# Editing a nanobody against the ribonuclease VapC

Our target is the ribonuclease VapC from Truepera sp.: MPKRYLLDTDLLIAAFRVNRKAVSFMAGLTGDQLVCSTVTYIEVAAGEFRRDPRRDQTLRDMFQGFTLVPLSEEIAKRAGREVVRIGSAVAKLRSGDLAIGATALVERRTLVTRNVKHFALIPGLKIEDWSE

Our starting binder is a nanobody of 118 residues: QVQLQESGGGLVQAGGSLRLSCAASGTTSRPLFSGWYRQAPGKERELVAGIIGEGIILYADSVKSRFTISRDNAKNTVYLQMNSLKPEDTAVYYCAAFYDDNIDVEYWGQGTQVTVSS

Computed backbone of the complex, before any changes:
């Protein structure tokens, strides 16, 4: 059985810039491993719309073949629990990181990211570093 | 040794179309990445379009749906369909690829000139 992944924003951005390690990781995935959070979609979309607000087709092309996991009530609730469990260290996480990590926990997926130290703050989250 | 061979370049009037082809020989493997780059005089080489693995597709902003990249795996060939061409698209177009057995080695074609006249 192929490993169940959730792909973080940094991997996708690096692959879109043809970073060789990111591309090599992505090229080895099957279609059912192309899964990311709608929070990752927000982060990528913000970058594209900053460059040109008319980039709807570009975003559709970039995410063709991906499964987008929405930020459901269940995932939001899990993120709230993780705020409490992490305590004051939560200030070290970016605004989207908790939602992405909670998505991986609820979906029982390994998060693929280079930002290992920050995501390691989230208890029980399995993390794989695509850059190694 | 992997070799990439471009074809389909030429001179075309603005608003016209061209289809570039890049045939790979010297391998039966599918690439981790296949792509088209272009370089206009006095400018840096830029990615135009690319395919990662089984079909994750990338496009440069400047080609916005006017260009389409595709791949025929049976022919080991990558295509770039270029529609609604503009004088700004004038450049040497290069195909490039890299493969699983050594991702640090990029293979490049010799380039094909595309010239768009107004």
């Amino acid at each position: 059985m192929p490993k169940r992944y959730l792909l973080d924003t940094d991997l996708l951005i690096a692959a879109f810039r043809v970073n060789r390690k990111a591309v090599s990781f992505m090229a080895g995935l099957t279609g059912d491993q192309l899964v990311c959070s709608t929070v990752t979609y927000i982060e990528v979309a913000a970058g594209e719309f900053r460059r040109d607000p008319r980039r709807d087709q570009t975003l559709r092309d970039m995410f063709q073949g991906f499964t987008l996991v929405p930020l459901s009530e269940e995932i939001a609730k899990r993120a709230g629990r993780e705020v409490v469990r992490i305590g004051s260290a939560v200030a070290k996480l970016r605004s989207g990181d908790l939602a992405i990590g909670a998505t991986a926990l609820v979906e029982r997926r390994t998060l693929v990211t280079r930002n290992v130290k920050h995501f390691a703050l989230i208890p029980g989250l399995k993390i794989e570093d695509w850059s190694e | 040794q992997v070799q990439l061979q471009e074809s389909g370049g030429g001179l075309v009037q603005a608003g016209g179309s061209l289809r570039l082809s890049c045939a790979a020989s010297g391998t039966t493997s599918r690439p981790l990445f296949s792509g088209w780059y272009r370089q206009a005089p006095g400018k840096e080489r830029e990615l135009v379009a690319g395919i990662i693995g089984e079909g994750i597709i990338l496009y440069a902003d400047s080609v916005k749906s006017r260009f389409t990249i595709s791949r025929d795996n049976a022919k080991n060939t990558v295509y770039l369909q270029m529609n609604s061409l503009k004088p700004e698209d004038t450049a040497v177009y290069y195909c490039a690829a890299f493969y699983d057995d050594n991702i640090d080695v990029e293979y490049w074609g010799q380039g094909t000139q595309v010239t768009v006249s107004s």

Let's look at the site, which is mostly helical. The target offers greasy side chains at A15, F16, V18, V23, M26 and A27, with polar R20 and S24 among them. The nanobody meets these with its three CDR loops, while its framework approaches the target's charged E48, R51 and R55. Numbering runs sequentially along each chain, without an antibody scheme.

Every structure and outcome here is computed, so experiments could tell a different story. Each round edits the best design so far and is compared with it.

## 1. Position 32

We begin in CDR1 with L to D at position 32. The leucine rests against the target's S24 and A27.

Predicted binding is stronger, and we keep the edit. Aspartate holds on to both neighbors and adds a hydrogen bond to S24, probably suiting that hydroxyl better than a hydrocarbon can. The binder's R30 also gains a hydrogen bond to the backbone of A27, while its I103 loses touch with S24.

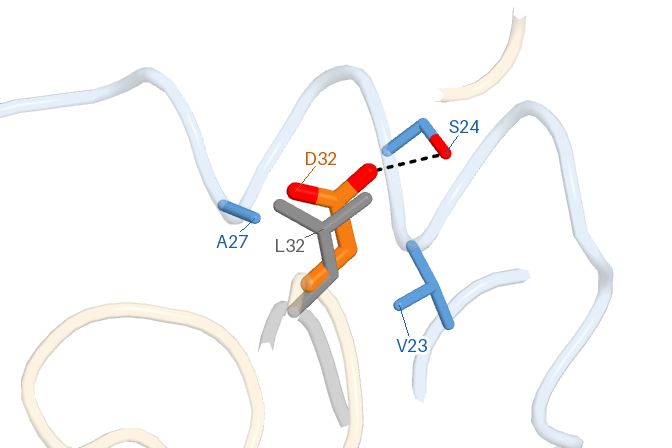
L to D at position 32 beside the target's V23, S24 and A27, with the old side chain gray, the new one orange and target residues blue. Each close-up shows one of several predicted models, with close polar atoms joined by dashes; a bond that most other predictions lack is treated as absent in the text.

## 2. Position 58

In CDR2 we try L to I at position 58, where leucine leans on the target's F16.

Predicted affinity is about the same, so leucine stays. Isoleucine touches F16 too, suggesting that the ring accepts either branching pattern.

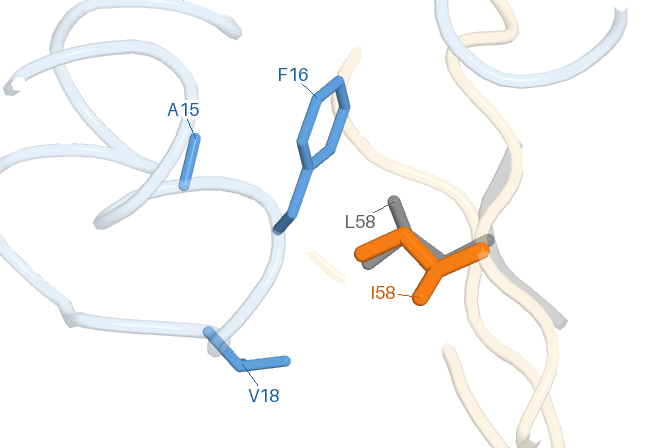
L to I at position 58, with the target's A15, F16 and V18.

## 3. Position 98

Now to CDR3, for F to W at position 98. Phenylalanine lies against the target's R20 and V23.

This is computed to be unfavorable, and we drop it. Tryptophan keeps those partners and even reaches the target's V18. Farther off, the binder's K64 loses a salt bridge to the target's D61, although an encounter between like charges also disappears. Perhaps the larger ring shifts the fit, but the contacts give no clear explanation.

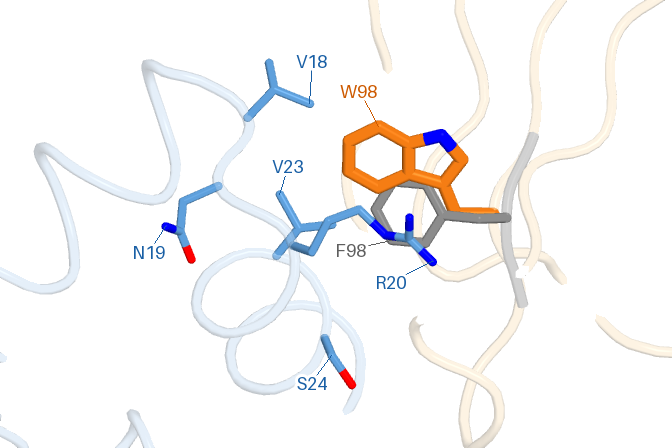
F to W at position 98, with the target's V18, N19, R20, V23 and S24.

## 4. Position 33

Our next edit is F to V at position 33 in CDR1, where the ring sits against the target's V18.

The variant is predicted to bind far worse and is discarded. It has no reliable placement on the target, so we cannot read new contacts. Valine is still hydrophobic, which suggests that the ring's size and shape matter as well.

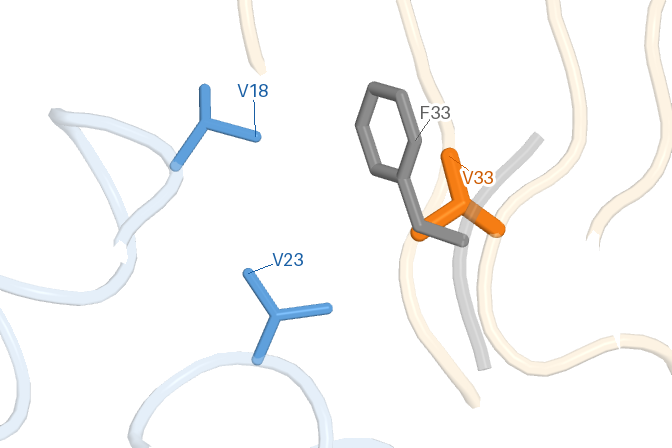
F to V at position 33, with the target's V18 and V23.

## 5. Position 106

Consider E to M at position 106 in CDR3. The glutamate forms a salt bridge with the target's R20 in the starting design, but by now only grazes it.

Predicted affinity is higher, and methionine joins the best design so far. It settles against R20, as does the binder's I103, which also reaches the target's K21. The binder's F33 picks up the target's V23, while the bridge from the binder's K64 to the target's D61 is lost.

Why might removing an opposite charge help? Arginine has a hydrocarbon stalk, and covering it may be worth more than a charge pair that hardly forms.

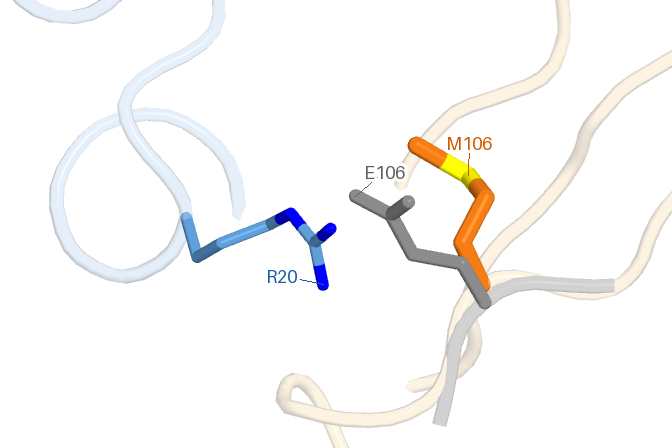
E to M at position 106, with the target's R20.

## 6. Position 29

Back in CDR1, we make S to A at position 29. This serine has no lasting contact with the target.

Predicted binding holds level, and we retain serine. Alanine finds no steady partner either, so the hydroxyl seems to contribute little.

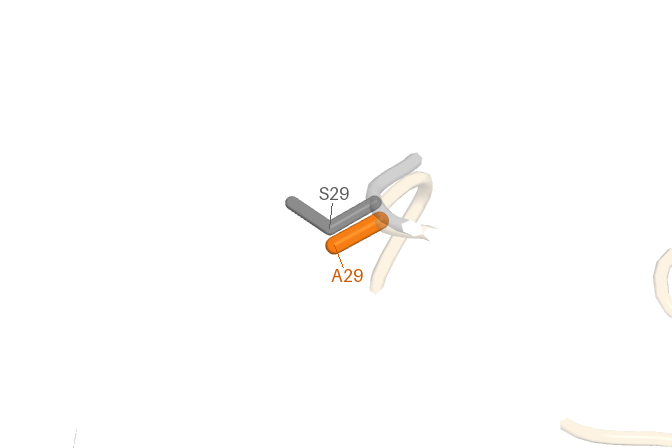
S to A at position 29, with no target residue close enough to draw.

## 7. Position 57

Here the edit is I to A at position 57 in CDR2, where isoleucine makes no consistent target contact.

The design is predicted to bind about as well, and the edit is not adopted. Alanine also stays clear of the target, so the lost bulk probably lies outside the interface.

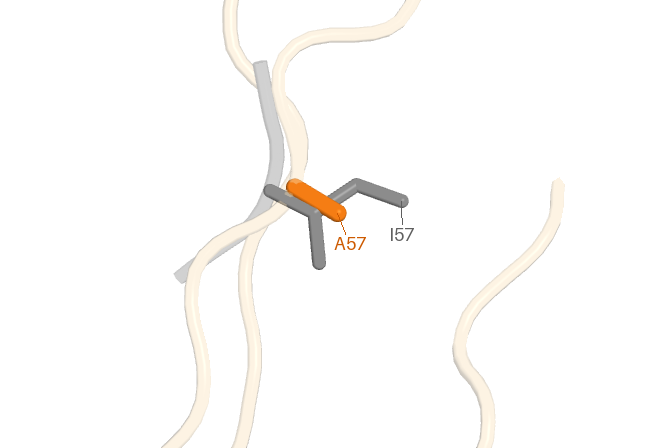
I to A at position 57, with no target residue near enough to show.

## 8. Position 58

We revisit L to I at position 58, now with M106 in the binder. Leucine still touches the target's F16.

Predicted affinity is essentially unchanged, and leucine remains. Isoleucine again preserves the contact, apparently supplying an equivalent greasy surface.

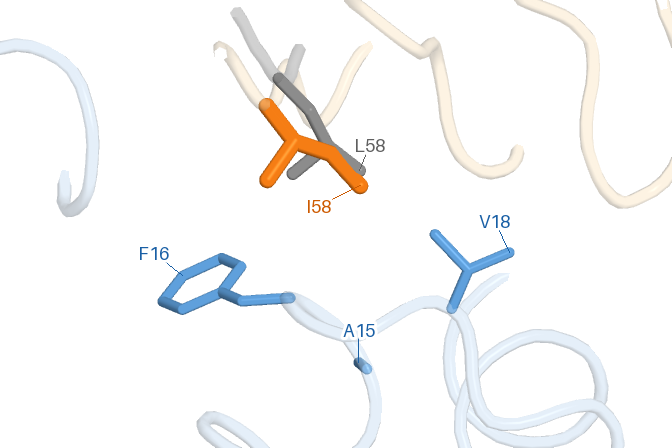
L to I at position 58 beside the target's A15, F16 and V18.

## 9. Position 56

Nearby we try I to L at position 56. The isoleucine nestles against the target's M26 and L34.

The edit is computed to be roughly neutral, so we leave it behind. Leucine trades those partners for the target's F66, and one hydrophobic contact plausibly compensates for another.

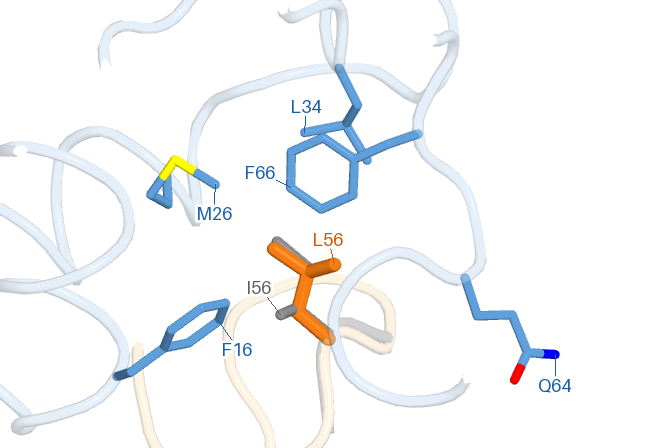
I to L at position 56, with the target's F16, M26, L34, Q64 and F66.

## 10. Position 33

This round makes F to D at position 33, whose ring now touches the target's V18 and V23.

Predicted binding is much weaker, and phenylalanine stays. The model finds no convincing arrangement for the complex. Like valine, aspartate removes the ring, and it would also put a charge beside greasy side chains, a likely extra cost.

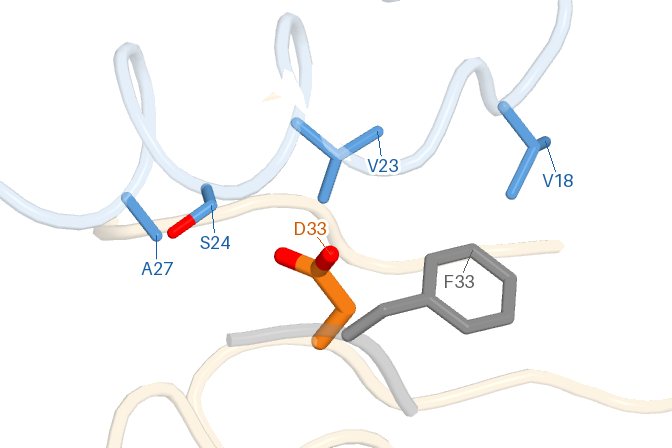
F to D at position 33, laid onto the earlier design's pose, with the target's V18, V23, S24 and A27.

## 11. Positions 32, 56, 103 and 104

Four edits come together: D to W at position 32, I to L at position 56, I to L at position 103 and D to G at position 104. D32 hydrogen bonds to the target's S24 and touches A27, while I56 meets M26 and L34. I103 lies along the target's R20, K21 and S24, and both it and D104 hydrogen bond to R20 through the backbone.

Predicted affinity is far lower, with no dependable pose, and we keep none of them. The edit at 56 is neutral alone, so suspicion falls on the rest. Bulky tryptophan or a looser, glycine-bearing CDR3 could be responsible, but we cannot separate them.

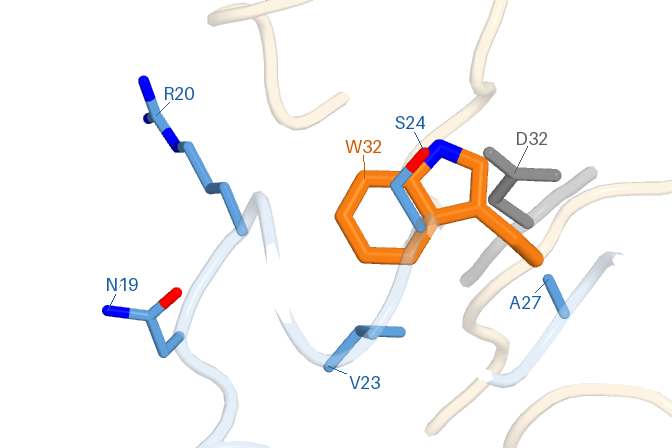
D to W at position 32, with the target's N19, R20, V23, S24 and A27.

## 12. Position 104

Now take D to Y at position 104 in CDR3. The aspartate's link to the target is a backbone hydrogen bond with R20.

Predicted binding is much as before, and aspartate stays. Tyrosine gives up that bond and lies against the target's R20 and K21, which appears to be an even exchange.

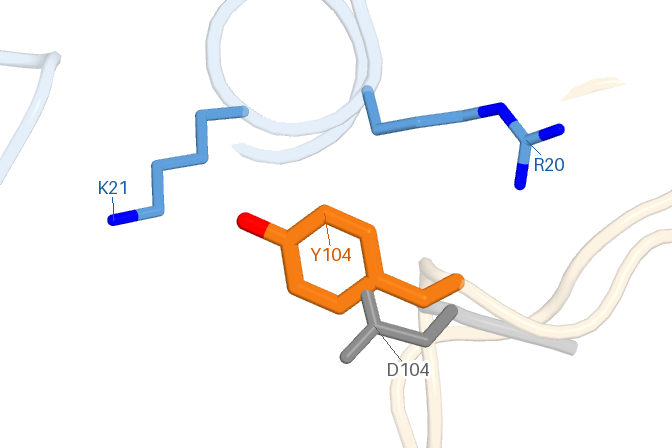
D to Y at position 104, with the target's R20 and K21.

## 13. Positions 52, 56, 98 and 103

We combine I to L at position 52, I to K at position 56, F to L at position 98 and I to V at position 103. I52 sits among the target's A15, V23, M26 and A27, and I56 meets M26 and L34. F98 covers the target's R20 and V23, while I103 runs along R20, K21 and S24.

The set is computed to be highly unfavorable and is rejected. No trustworthy complex emerges. Shrinking the CDR3 side chains, reshaping position 52 and bringing lysine to a greasy patch could each contribute.

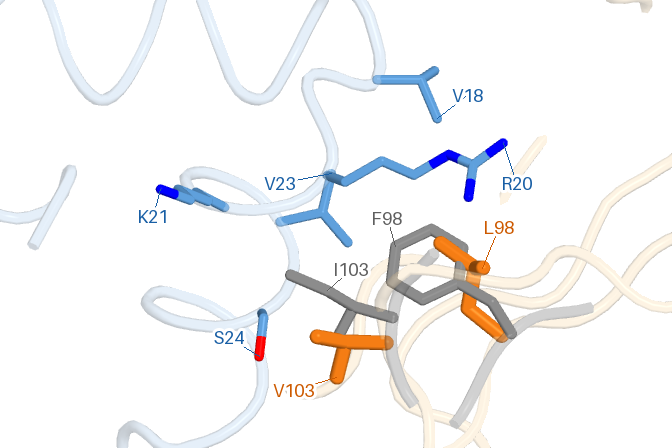
I to V at position 103 and F to L at position 98, laid onto the earlier design's pose, with the target's V18, R20, K21, V23 and S24.

## 14. Positions 34, 54, 57 and 58

This time we make S to M at position 34, E to D at position 54, I to A at position 57 and L to I at position 58. Of these binder residues, only L58 steadily touches the target, at F16.

The combination is predicted to bind better, and all four edits are carried forward. I58 keeps F16, and the others still have no steady target contact. The binder's K64 gains a salt bridge to the target's E48, though it also nears the like-charged R55. The binder's F33 lets go of the target's V23, and D104 loses its bond to R20.

The edits at 57 and 58 are neutral alone, and the other two are never isolated. A subtle repositioning is possible, but the contacts do not settle the cause.

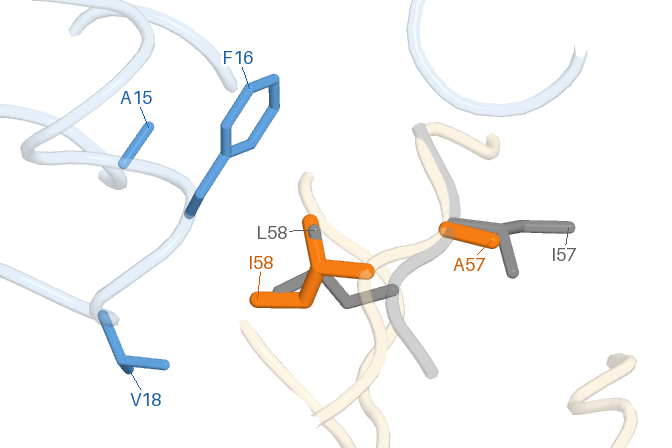
L to I at position 58 and I to A at position 57, with the target's A15, F16 and V18.

## 15. Positions 30, 33, 53 and 56

Here we have R to L at position 30, F to L at position 33, G to K at position 53 and I to R at position 56. R30 hydrogen bonds to the backbone of the target's A27, which G53 just brushes. F33 touches the target's V18, and I56 its L34.

Predicted binding is far weaker, and the set is dropped. The model cannot place this variant with confidence. Losing the ring at 33 fits the earlier rounds, but the lost arginine or the new charges in CDR2 may matter too.

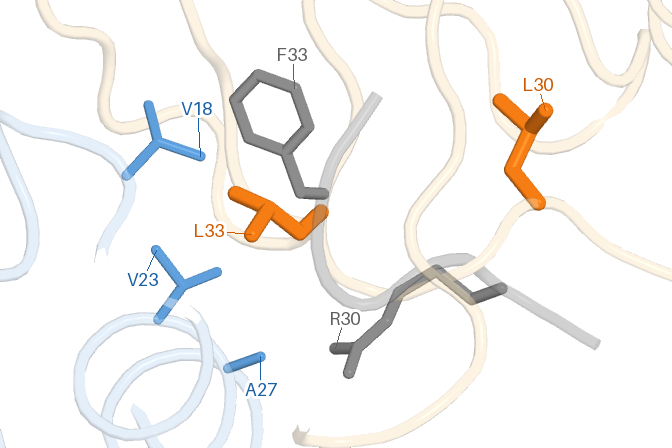
F to L at position 33 and R to L at position 30, laid onto the earlier design's pose, with the target's V18, V23 and A27.

## 16. Positions 32, 33, 98 and 103

We try D to L at position 32, F to H at position 33, F to W at position 98 and I to S at position 103. D32 bonds to the target's S24, F33 meets V18, F98 covers R20 and V23, and I103 lines R20, K21 and S24.

Predicted affinity is much lower, no reliable pose appears, and the edits are discarded. Leucine at 32 and tryptophan at 98 each fare worse in single comparisons. More polar side chains at 33 and 103 may add to the loss.

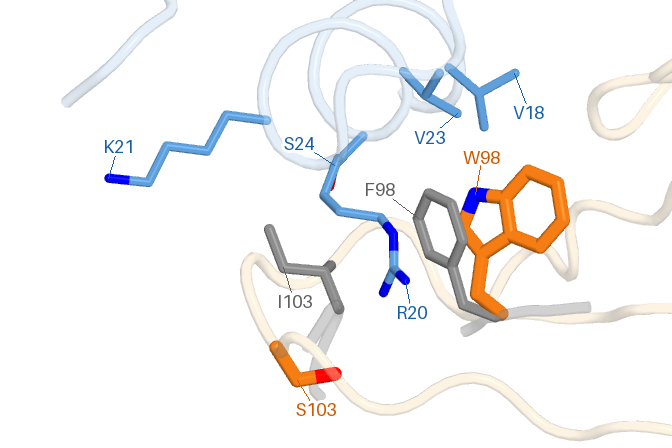
I to S at position 103 and F to W at position 98, laid onto the earlier design's pose, with the target's V18, R20, K21, V23 and S24.

## What this target wants

The best design overall comes from round 14, carrying D32, M34, D54, A57, I58 and M106. Its interface is confidently modelled, and it is predicted to bind far better than the start.

Here is its sequence: QVQLQESGGGLVQAGGSLRLSCAASGTTSRPDFMGWYRQAPGKERELVAGIIGDGIAIYADSVKSRFTISRDNAKNTVYLQMNSLKPEDTAVYYCAAFYDDNIDVMYWGQGTQVTVSS

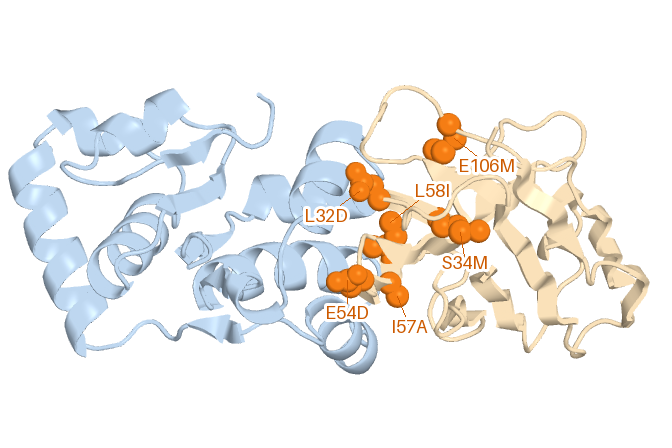
The whole final complex, with the target pale blue, the binder pale orange and side chains that differ from the start as orange spheres.

The predictions favor a largely hydrophobic interface with well-placed polar contacts. They favor phenylalanine at binder position 33, against the target's V18, and at 98, against R20 and V23. In CDR2, I52 sits among the target's A15, V23, M26 and A27, though it is never edited alone, while leucine or isoleucine serves at 56 and 58. Around the target's R20, the preferred design uses I103 and M106, and position 104 tolerates aspartate or tyrosine.

For polar contacts, the models favor aspartate at 32, bonded to the target's S24. The binder's R30 reaches the backbone of A27, and its framework D61 and K64 pair with the target's R55 and E48, though none is tested alone.

The predictions argue against replacing F33 or enlarging F98 to tryptophan. They also caution against changing several contact residues together, since every such set here is computed to bind far worse.